# Shaping a minibinder against MsrB

A tryptophan, flanked by aromatic, polar and charged side chains, marks this site on peptide methionine sulfoxide reductase MsrB, an enzyme that repairs oxidized methionine. A 67-residue helical minibinder faces it, mainly through helix 3. All structures and outcomes here are computed predictions, and none has been confirmed by experiment.

Target sequence: MTDPAPTLRSASGFDLTPPDDREREALEADLSPEEKRVLLAHGTEAPFCGVLLGEKRAGVFCCRECGLPLFRAGTKFESGTGWPSFTQPVDEAHVTAITDRSYGMVRTETQCARCGSHQGHVFPDGPPPTGLRYCINSVALTFVPEGEALPDPLGRGDGTA

Starting binder: PKSEVERLYERAMRIIREHRIGSEKPEHLENLMRRYREGEISELEMKHFLEMVLVYLRRELERRAQQ

Backbone model:
């Protein structure tokens, strides 16, 4: 019985293997205090202040911590609210949905599926086609214009946007 | 009687004004509320947005209380 270890690869071809302890330490060391507050401590950035709120170029929004692509620009929409909003992820396997019962509410938290970083929340109040609104903190994302190299801090060979 | 959206809005605005949280931001919330009243934003989306604002404000007050 010598089958290769199963790969944790998404349908879109990305390695979803979680970072090990050494990799996590390196990824976390690269984060600013505000990025740590949001990505690691489940903080929410101030509304209307996020630098990616007005980002409209073609490209991909990747996890700020580990570089996994999470949202494409083509699914970003103007909700008029104070946080970047998307109708769906690039791949359903790239995000994890977690029930969040904090503050006397029931919400659905969105995390990066590879590194577990907090991204934001998803609401069933979005427009067609999905009816969903992924409400995501700008500091949790890195924007990569179409055709440019994806961030690859884990050395996984992730390619281009 | 006040709707849930109006109650959430009044609570958020009270916190912002009393604690001077994001003083340049009251205009954004006021404009969004106007758009909601004009029917440009659904009741469900506005409710969810105000809930997120109140979570943000509660966390900010907690952070300031540690100073």
């Amino acid at each position: 019985m010598t089958d290769p270890a199963p790969t944790l690869r998404s349908a879109s071809g990305f390695d979803l293997t979680p970072p090990d302890d050494r990799e996590r330490e390196a990824l976390e060391a690269d984060l600013s205090p505000e990025e740590k507050r949001v990505l690691l401590a489940h903080g929410t950035e101030a509304p209307f202040c996020g630098v990616l709120l007005g980002e409209k170029r073609a490209g991909v929004f990747c996890c700020r911590e580990c570089g996994l692509p999470l949202f494409r620009a083509g699914t970003k929409f103007e909700s008029g609210t104070g946080w970047p909003s998307f109708t769906q992820p690039v791949d359903e396997a790239h995000v994890t949905a977690i029930t969040d019962r904090s503050y006397g509410m029931v919400r659905t938290e969105t995390q990066c599926a590879r590194c577990g970083s907090h991204q934001g929340h998803v609401f069933p109040d979005g427009p067609p086609p999905t009816g969903l609104r992924y409400c995501i903190n700008s500091v949790a994302l890195t924007f990569v214009p179409e055709g440019e190299a994806l961030p690859d801090p884990l050395g996984r060979g992730d390619g281009t946007a | 009687p006040k709707s849930e959206v109006e109650r959430l809005y009044e609570r958020a605005m009270r916190i912002i004004r009393e604690h001077r949280i994001g003083s340049e931001k009251p205009e954004h919330l006021e404009n969004l509320m106007r758009r909601y009243r004009e029917g440009e934003i659904s009741e469900l989306e506005m409710k969810h947005f105000l809930e997120m604002v109140l979570v943000y404000l509660r966390r900010e007050l907690e952070r300031r209380a540690q100073q």

Each variant is built from and compared with the current lead, initially the starting binder. Changes always refer to binder positions.

## Helix 3, from its middle to its far end

What happens when H48Y and M52Y put tyrosines in the middle of helix 3?

Result: The variant is expected to be a far weaker binder. Binder His48 originally hydrogen-bonds to target Asp125, while Met52 lies against target Trp83, Arg107 and Phe123. The larger rings may fit poorly, but no reliable complex emerges to show why.

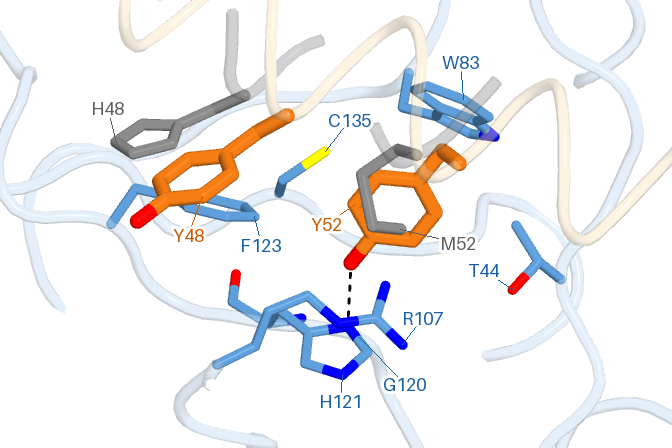
H48Y and M52Y near target Trp83, Arg107 and Phe123, with old side chains gray, new ones orange and target residues blue. In every panel, a dashed line is a polar contact in that particular model; a bond that most other predictions lack is treated as absent in the text.

How does R59Q, farther along the helix, fare?

Result: It outperforms by a wide margin in silico and becomes the current lead. Binder Arg59 sits near target Arg37, another positive charge. Glutamine instead hydrogen-bonds to that arginine and to the backbone of target His42 and Thr44, while keeping the bond to target Tyr103. Less repulsion and added hydrogen bonding probably explain the gain.

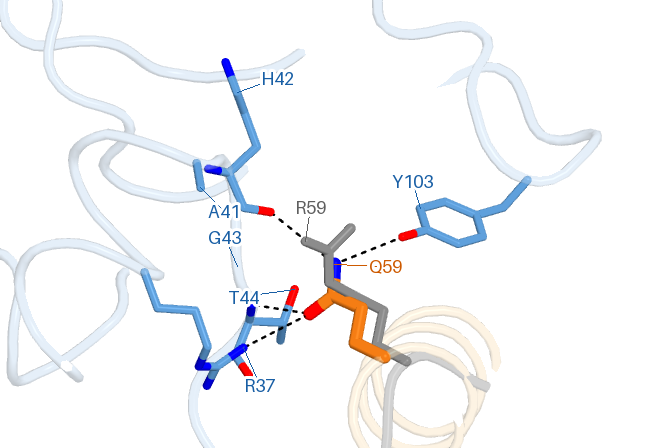
R59Q beside target Arg37, His42, Thr44 and Tyr103.

What about Q59E together with H48Y?

Result: Predicted binding is much weaker. Binder Glu59 forms a salt bridge with target Arg37 but gives up hydrogen bonds to target His42 and Tyr103. Binder Tyr48 loses histidine's bond to target Asp125, so either change could be responsible.

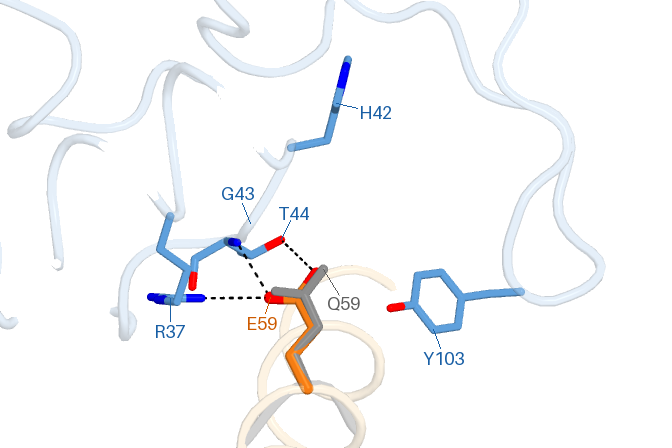
Q59E among target Arg37, His42, Thr44 and Tyr103.

Does E62R, near the end of the helix, matter?

Result: It performs about the same in silico and is not kept. A glancing contact with target Tyr103 becomes a hydrogen bond, perhaps worth little at an edge where water competes.

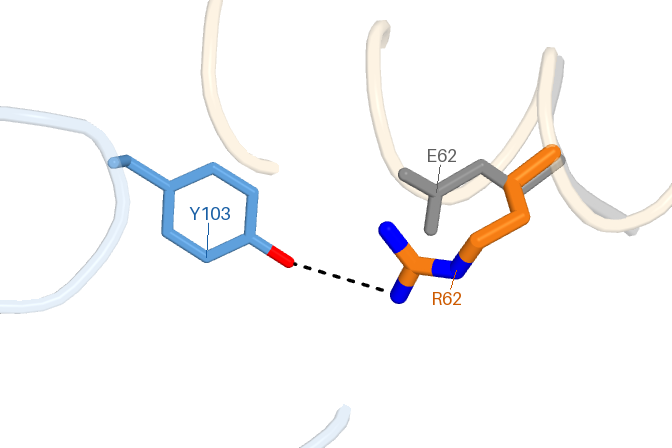
E62R next to target Tyr103.

## Around the target's Pro47 and Phe48

What follows from H28E in helix 2 plus E51Q, V55E and Y56M in helix 3?

Result: The variant underperforms heavily in silico. In the current lead, these positions meet target Phe48, Met105, Tyr103 and the Thr44 to Pro47 loop, respectively. The altered binder cannot be placed reliably, leaving the cause unresolved.

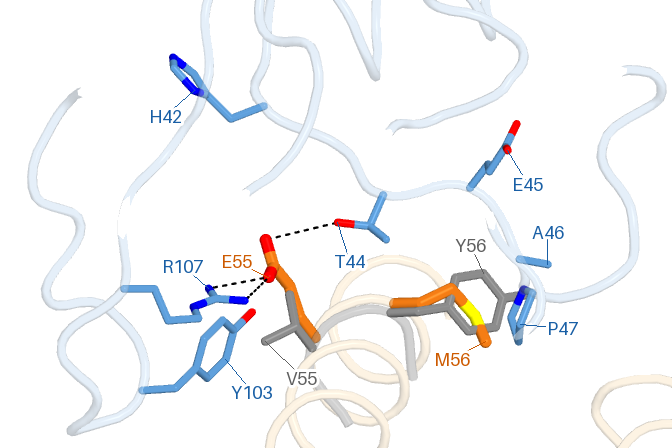
V55E and Y56M near target Thr44, Pro47, Tyr103 and Arg107.

How do the loop change K25G and the helix 3 change V53R compare?

Result: A weaker binder is expected. Binder Gly25 loses lysine's contact with target Pro47, and Arg53 reaches that proline instead of touching target Trp83 as valine does. Binder Phe49 also loses contact with the tryptophan, suggesting that uncovering this ring is costly.

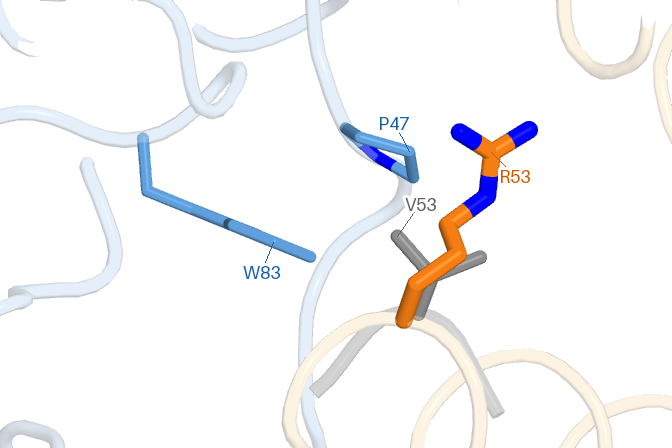
V53R with target Pro47 and Trp83.

What do H28I, E45F, M52N and Y56F do together?

Result: They underperform in silico. Binder Ile28 and Phe56 keep their predecessors' partners, but Phe45 gives up a salt bridge with target Arg133. Binder Asn52 hydrogen-bonds to target Arg107 while losing target His121 and Phe123, possibly because it is too short and polar to replace methionine.

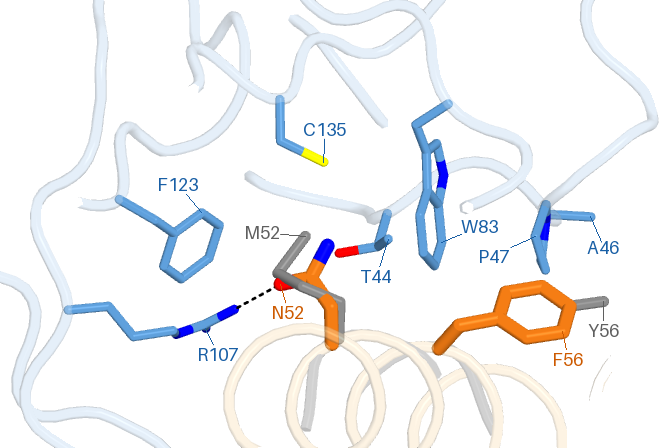
M52N and Y56F near target Pro47, Trp83, Arg107 and Phe123.

Does K25R in the binder's loop make a difference?

Result: Expected binding is essentially unchanged, and lysine stays. Arginine preserves the charge but only grazes target Pro47 and Cys49, whereas lysine rests against the proline.

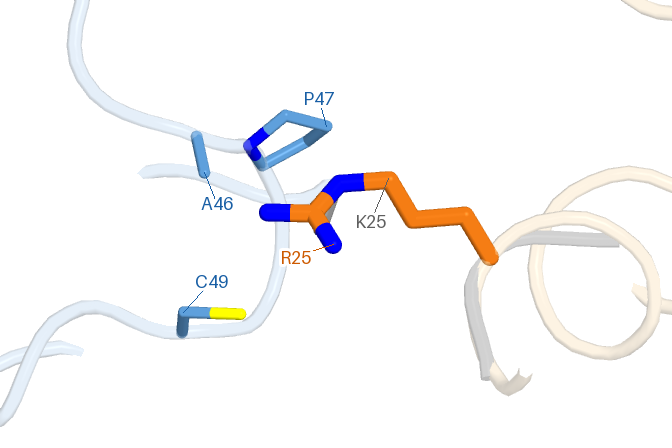
K25R beside target Ala46, Pro47 and Cys49.

## The target's Trp83 and its flanks

What comes of pairing F49E with Q59T in helix 3?

Result: The pair is expected to make a much weaker binder. Binder Glu49 loses phenylalanine's contact with target Phe48, but bonds to the target's Gly82 backbone and pairs with its Arg133. Binder Thr59 retains only the bond to target Tyr103, so its shorter reach is a plausible cause.

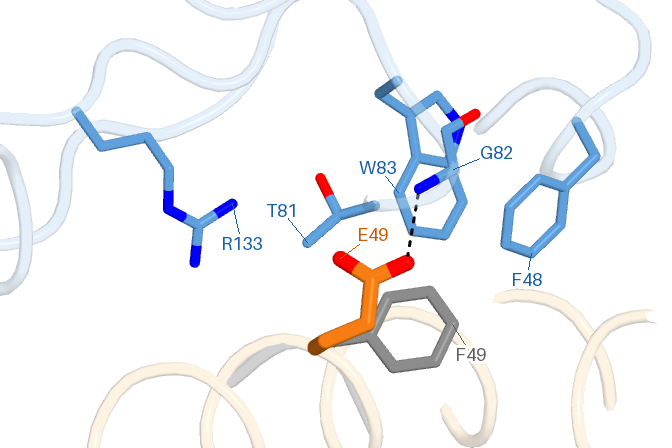
F49E among target Phe48, Gly82, Trp83 and Arg133.

How do H48Y and M52Y fare alongside H28E and L44E?

Result: This variant falls far behind the current lead in silico. Binder Glu28 and Glu44 still touch target Phe48 and Asp125, respectively. Binder Tyr52 hydrogen-bonds to target His121 but loses target Arg107, and Tyr48 lacks the bond to target Asp125. The new contacts apparently do not offset the costs.

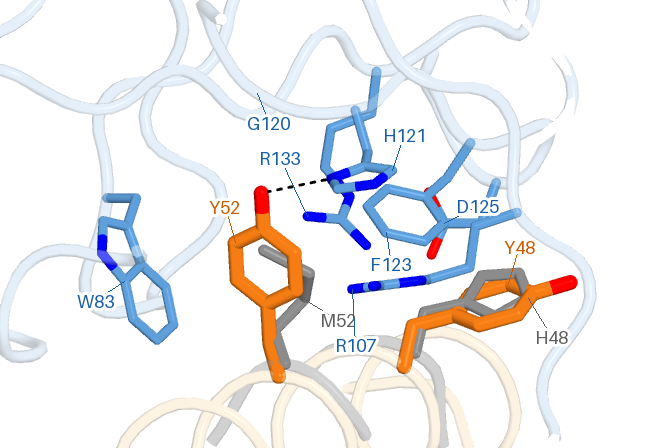
H48Y and M52Y near target Trp83, His121, Phe123 and Asp125.

What if only H28E and Y56M are made?

Result: A far weaker binder is predicted. Binder His28 ordinarily meets target Phe48, and Tyr56 lies along target Thr44 to Pro47. The variant has no dependable bound arrangement, perhaps because flexible methionine cannot replace a broad ring against that loop.

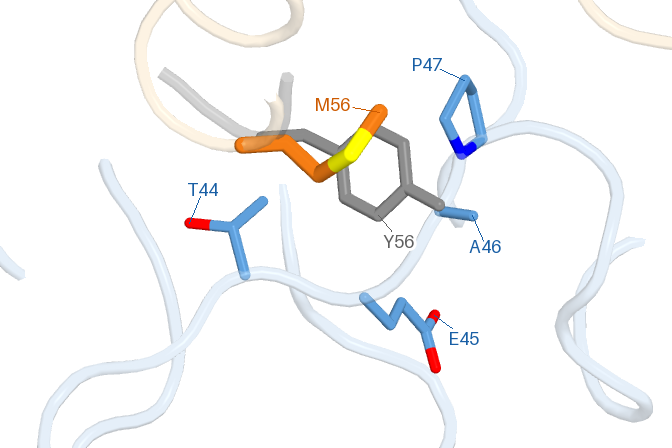
Y56M along target Thr44, Glu45, Ala46 and Pro47.

What is the effect of the loop change E24V with H48Y, E51Q and M52P?

Result: Together they underperform sharply in silico. Binder Val24 gains contact with target Pro47 and Gln51 stays against target Met105, but Tyr48 again lacks histidine's hydrogen bond. Binder Pro52 retains only target Trp83 and, having no backbone amide hydrogen, may also distort helix 3.

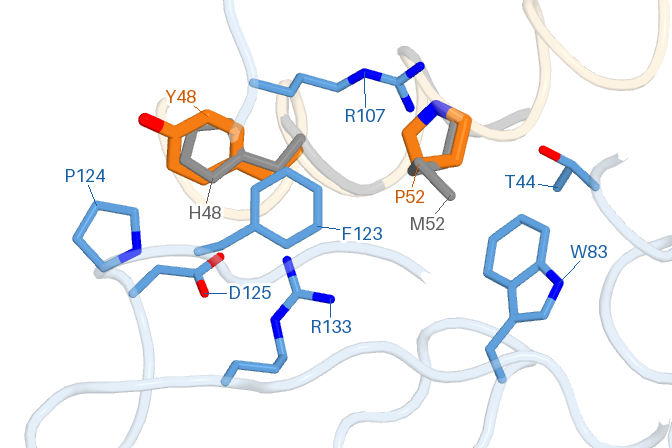
H48Y and M52P near target Trp83, Phe123 and Asp125.

Where does H48Y with V55D land?

Result: Expected binding is far weaker. Binder Asp55 trades valine's contact with target Met105 for a salt bridge to target Arg107 and a hydrogen bond to target Thr44. Stripping water from that charge may be costly, though the bond lost through H48Y prevents a separate verdict.

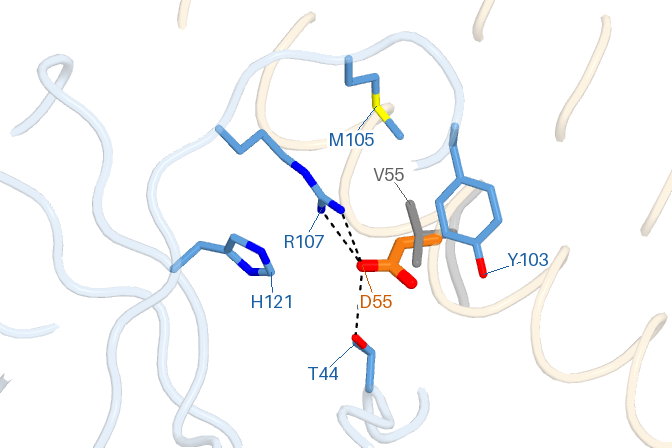
V55D among target Thr44, Tyr103, Met105 and Arg107.

How does M52Y behave with E51V?

Result: The combination greatly underperforms in silico. Binder Glu51 normally touches target Met105, and Met52 nestles among target Trp83, His121 and Phe123. No trustworthy complex is obtained even with binder His48 intact, which adds to the suspicion that tyrosine suits position 52 poorly.

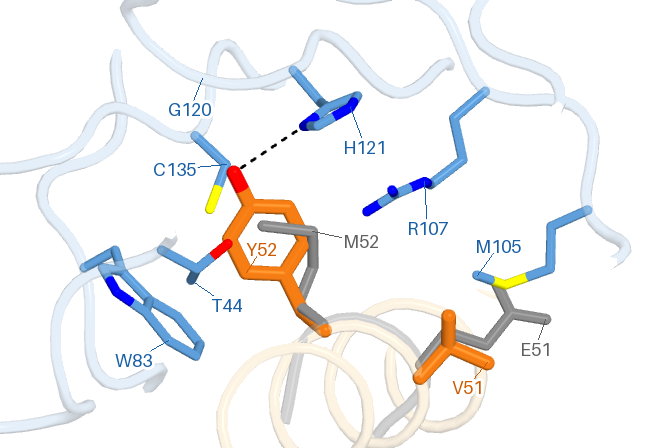
E51V and M52Y near target Trp83, Met105 and His121.

## Beside the target's Asp125

What happens when H28E accompanies E45L, early in helix 3?

Result: The variant is expected to be a stronger binder and becomes the current lead. Binder Leu45 loses the salt bridge yet touches target Thr81, Asp125 and Arg133, while Glu28 stays against target Phe48. Removing a negative charge beside the target's aspartate may help, although neither change is tested alone.

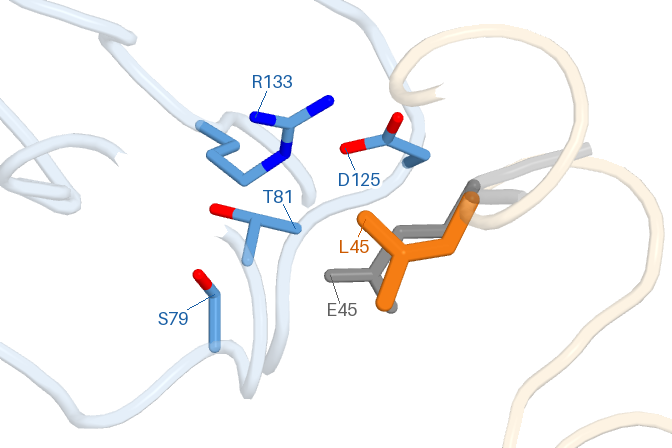
E45L beside target Thr81, Asp125 and Arg133.

And what of the neighboring change L44E?

Result: It comes out about level in silico, so leucine stays. Both side chains touch target Asp125, and the contacts do not explain why an added negative charge is tolerated here.

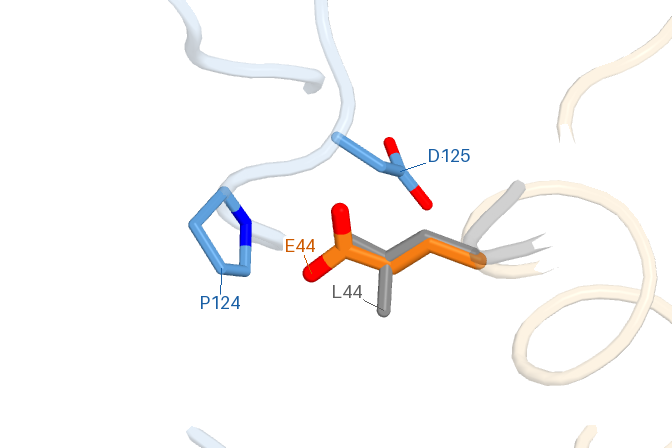
L44E next to target Pro124 and Asp125.

## The binder's loop and the aromatic patch

How does S23I in the loop compare?

Result: Predicted binding is much the same, and the change is dropped. Isoleucine settles against target Pro47, which serine only brushes. Contact with target Cys49 shifts from binder Lys25 to Glu24, suggesting a rearrangement with little net benefit.

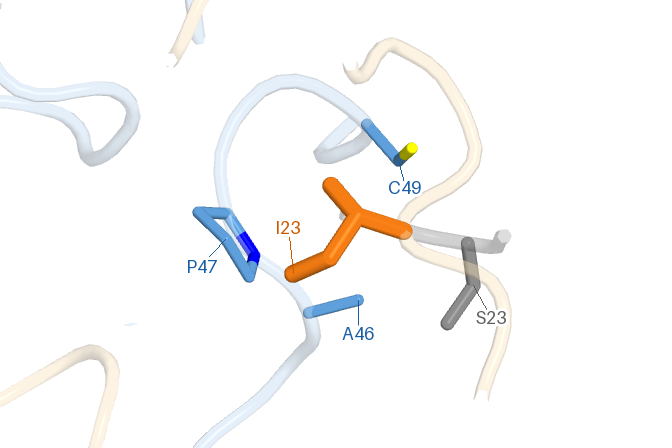
S23I near target Ala46, Pro47 and Cys49.

What do E24N and F49Y bring?

Result: This variant underperforms by a large margin in silico. Binder Asn24 still meets target Pro47, and Tyr49 keeps target Phe48, Thr81 and Trp83. Elsewhere, binder Leu32 loses target Gly80 and binder Val53 loses target Trp83. The added hydroxyl might disturb the fit, but the contacts give no clear explanation.

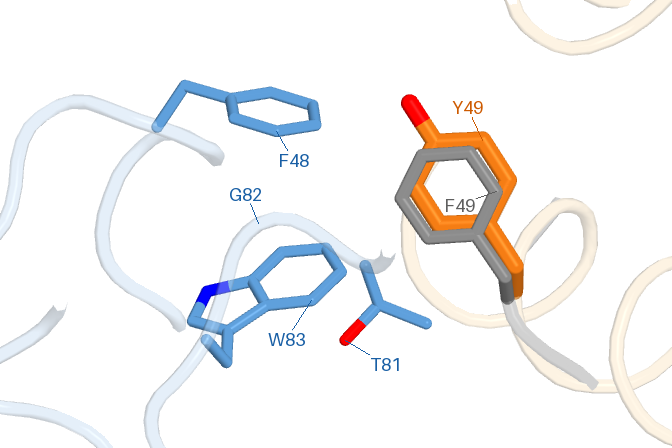
F49Y among target Phe48, Thr81, Gly82 and Trp83.

How does the combination of E24V, E28H, F49E and R58Y fare?

Result: It outperforms in silico and becomes the current lead. Binder Val24, the restored His28 and Tyr58 maintain contact with target Pro47, Phe48 and Tyr103, respectively. Binder Glu49 leaves target Phe48, which binder Leu32 now touches, and hydrogen-bonds to the target's Gly82 backbone. Binder Arg35 also bonds to the target's Gly80 backbone. These bonds may help, but they also appear in the much poorer variant pairing F49E with Q59T, and no single change can take the credit.

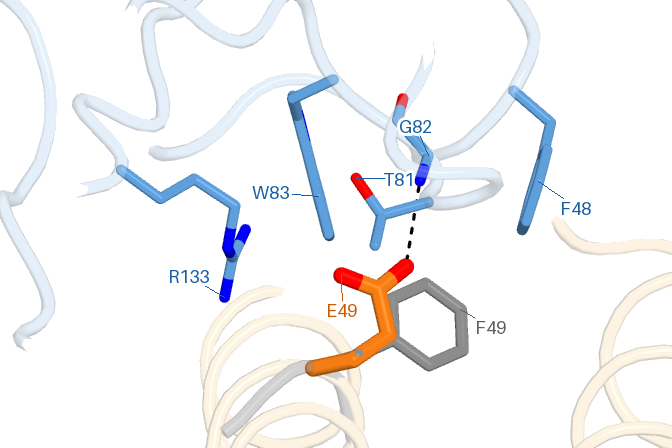
F49E with target Phe48, Thr81, Gly82 and Trp83.

## The whole interface

This last variant is the best overall. It differs from the start by E24V, E45L, F49E, R58Y and R59Q, and is expected to be a far stronger binder, with a confidently modelled interface.

Final binder: PKSEVERLYERAMRIIREHRIGSVKPEHLENLMRRYREGEISELLMKHELEMVLVYLYQELERRAQQ

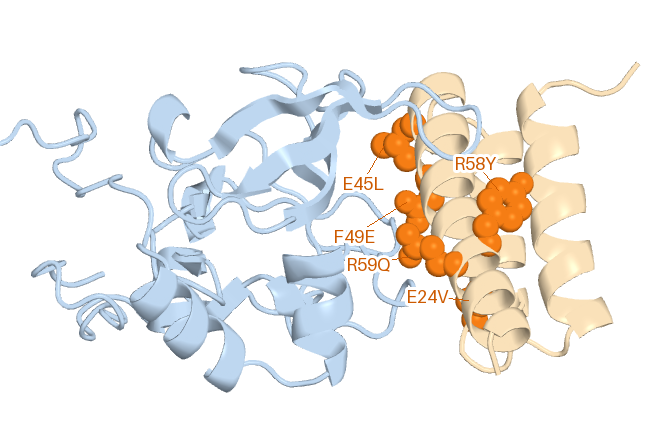
The final complex, with the target pale blue, the binder pale orange and side chains that differ from the start as orange spheres.

What does MsrB want from a binder?

The predictions favor a helix with flexible, nonpolar Met52 against target Trp83 and Phe123, His48 hydrogen-bonded to target Asp125, small hydrophobic side chains at binder positions 53 and 55, and an aromatic ring at 56 along the target's Thr44 to Pro47 loop. These preferences are inferred from combined changes. The clearest isolated preference is glutamine at binder position 59, neutral beside target Arg37 and long enough to bond to the nearby backbone.

In combination, the predictions also favor binder Leu45 near target Asp125, Glu49 at the target's Gly82 backbone, Val24 against target Pro47 and Tyr58 against target Tyr103. The single changes tried at binder positions 23, 25, 44 and 62 matter little. The computed outcomes argue against arginine at binder position 59 and, less directly, against tyrosine at 48, 49 or 52, proline or asparagine at 52, charges at 53 or 55, and losing the ring at 56. A new salt bridge is not enough by itself to signal stronger predicted binding.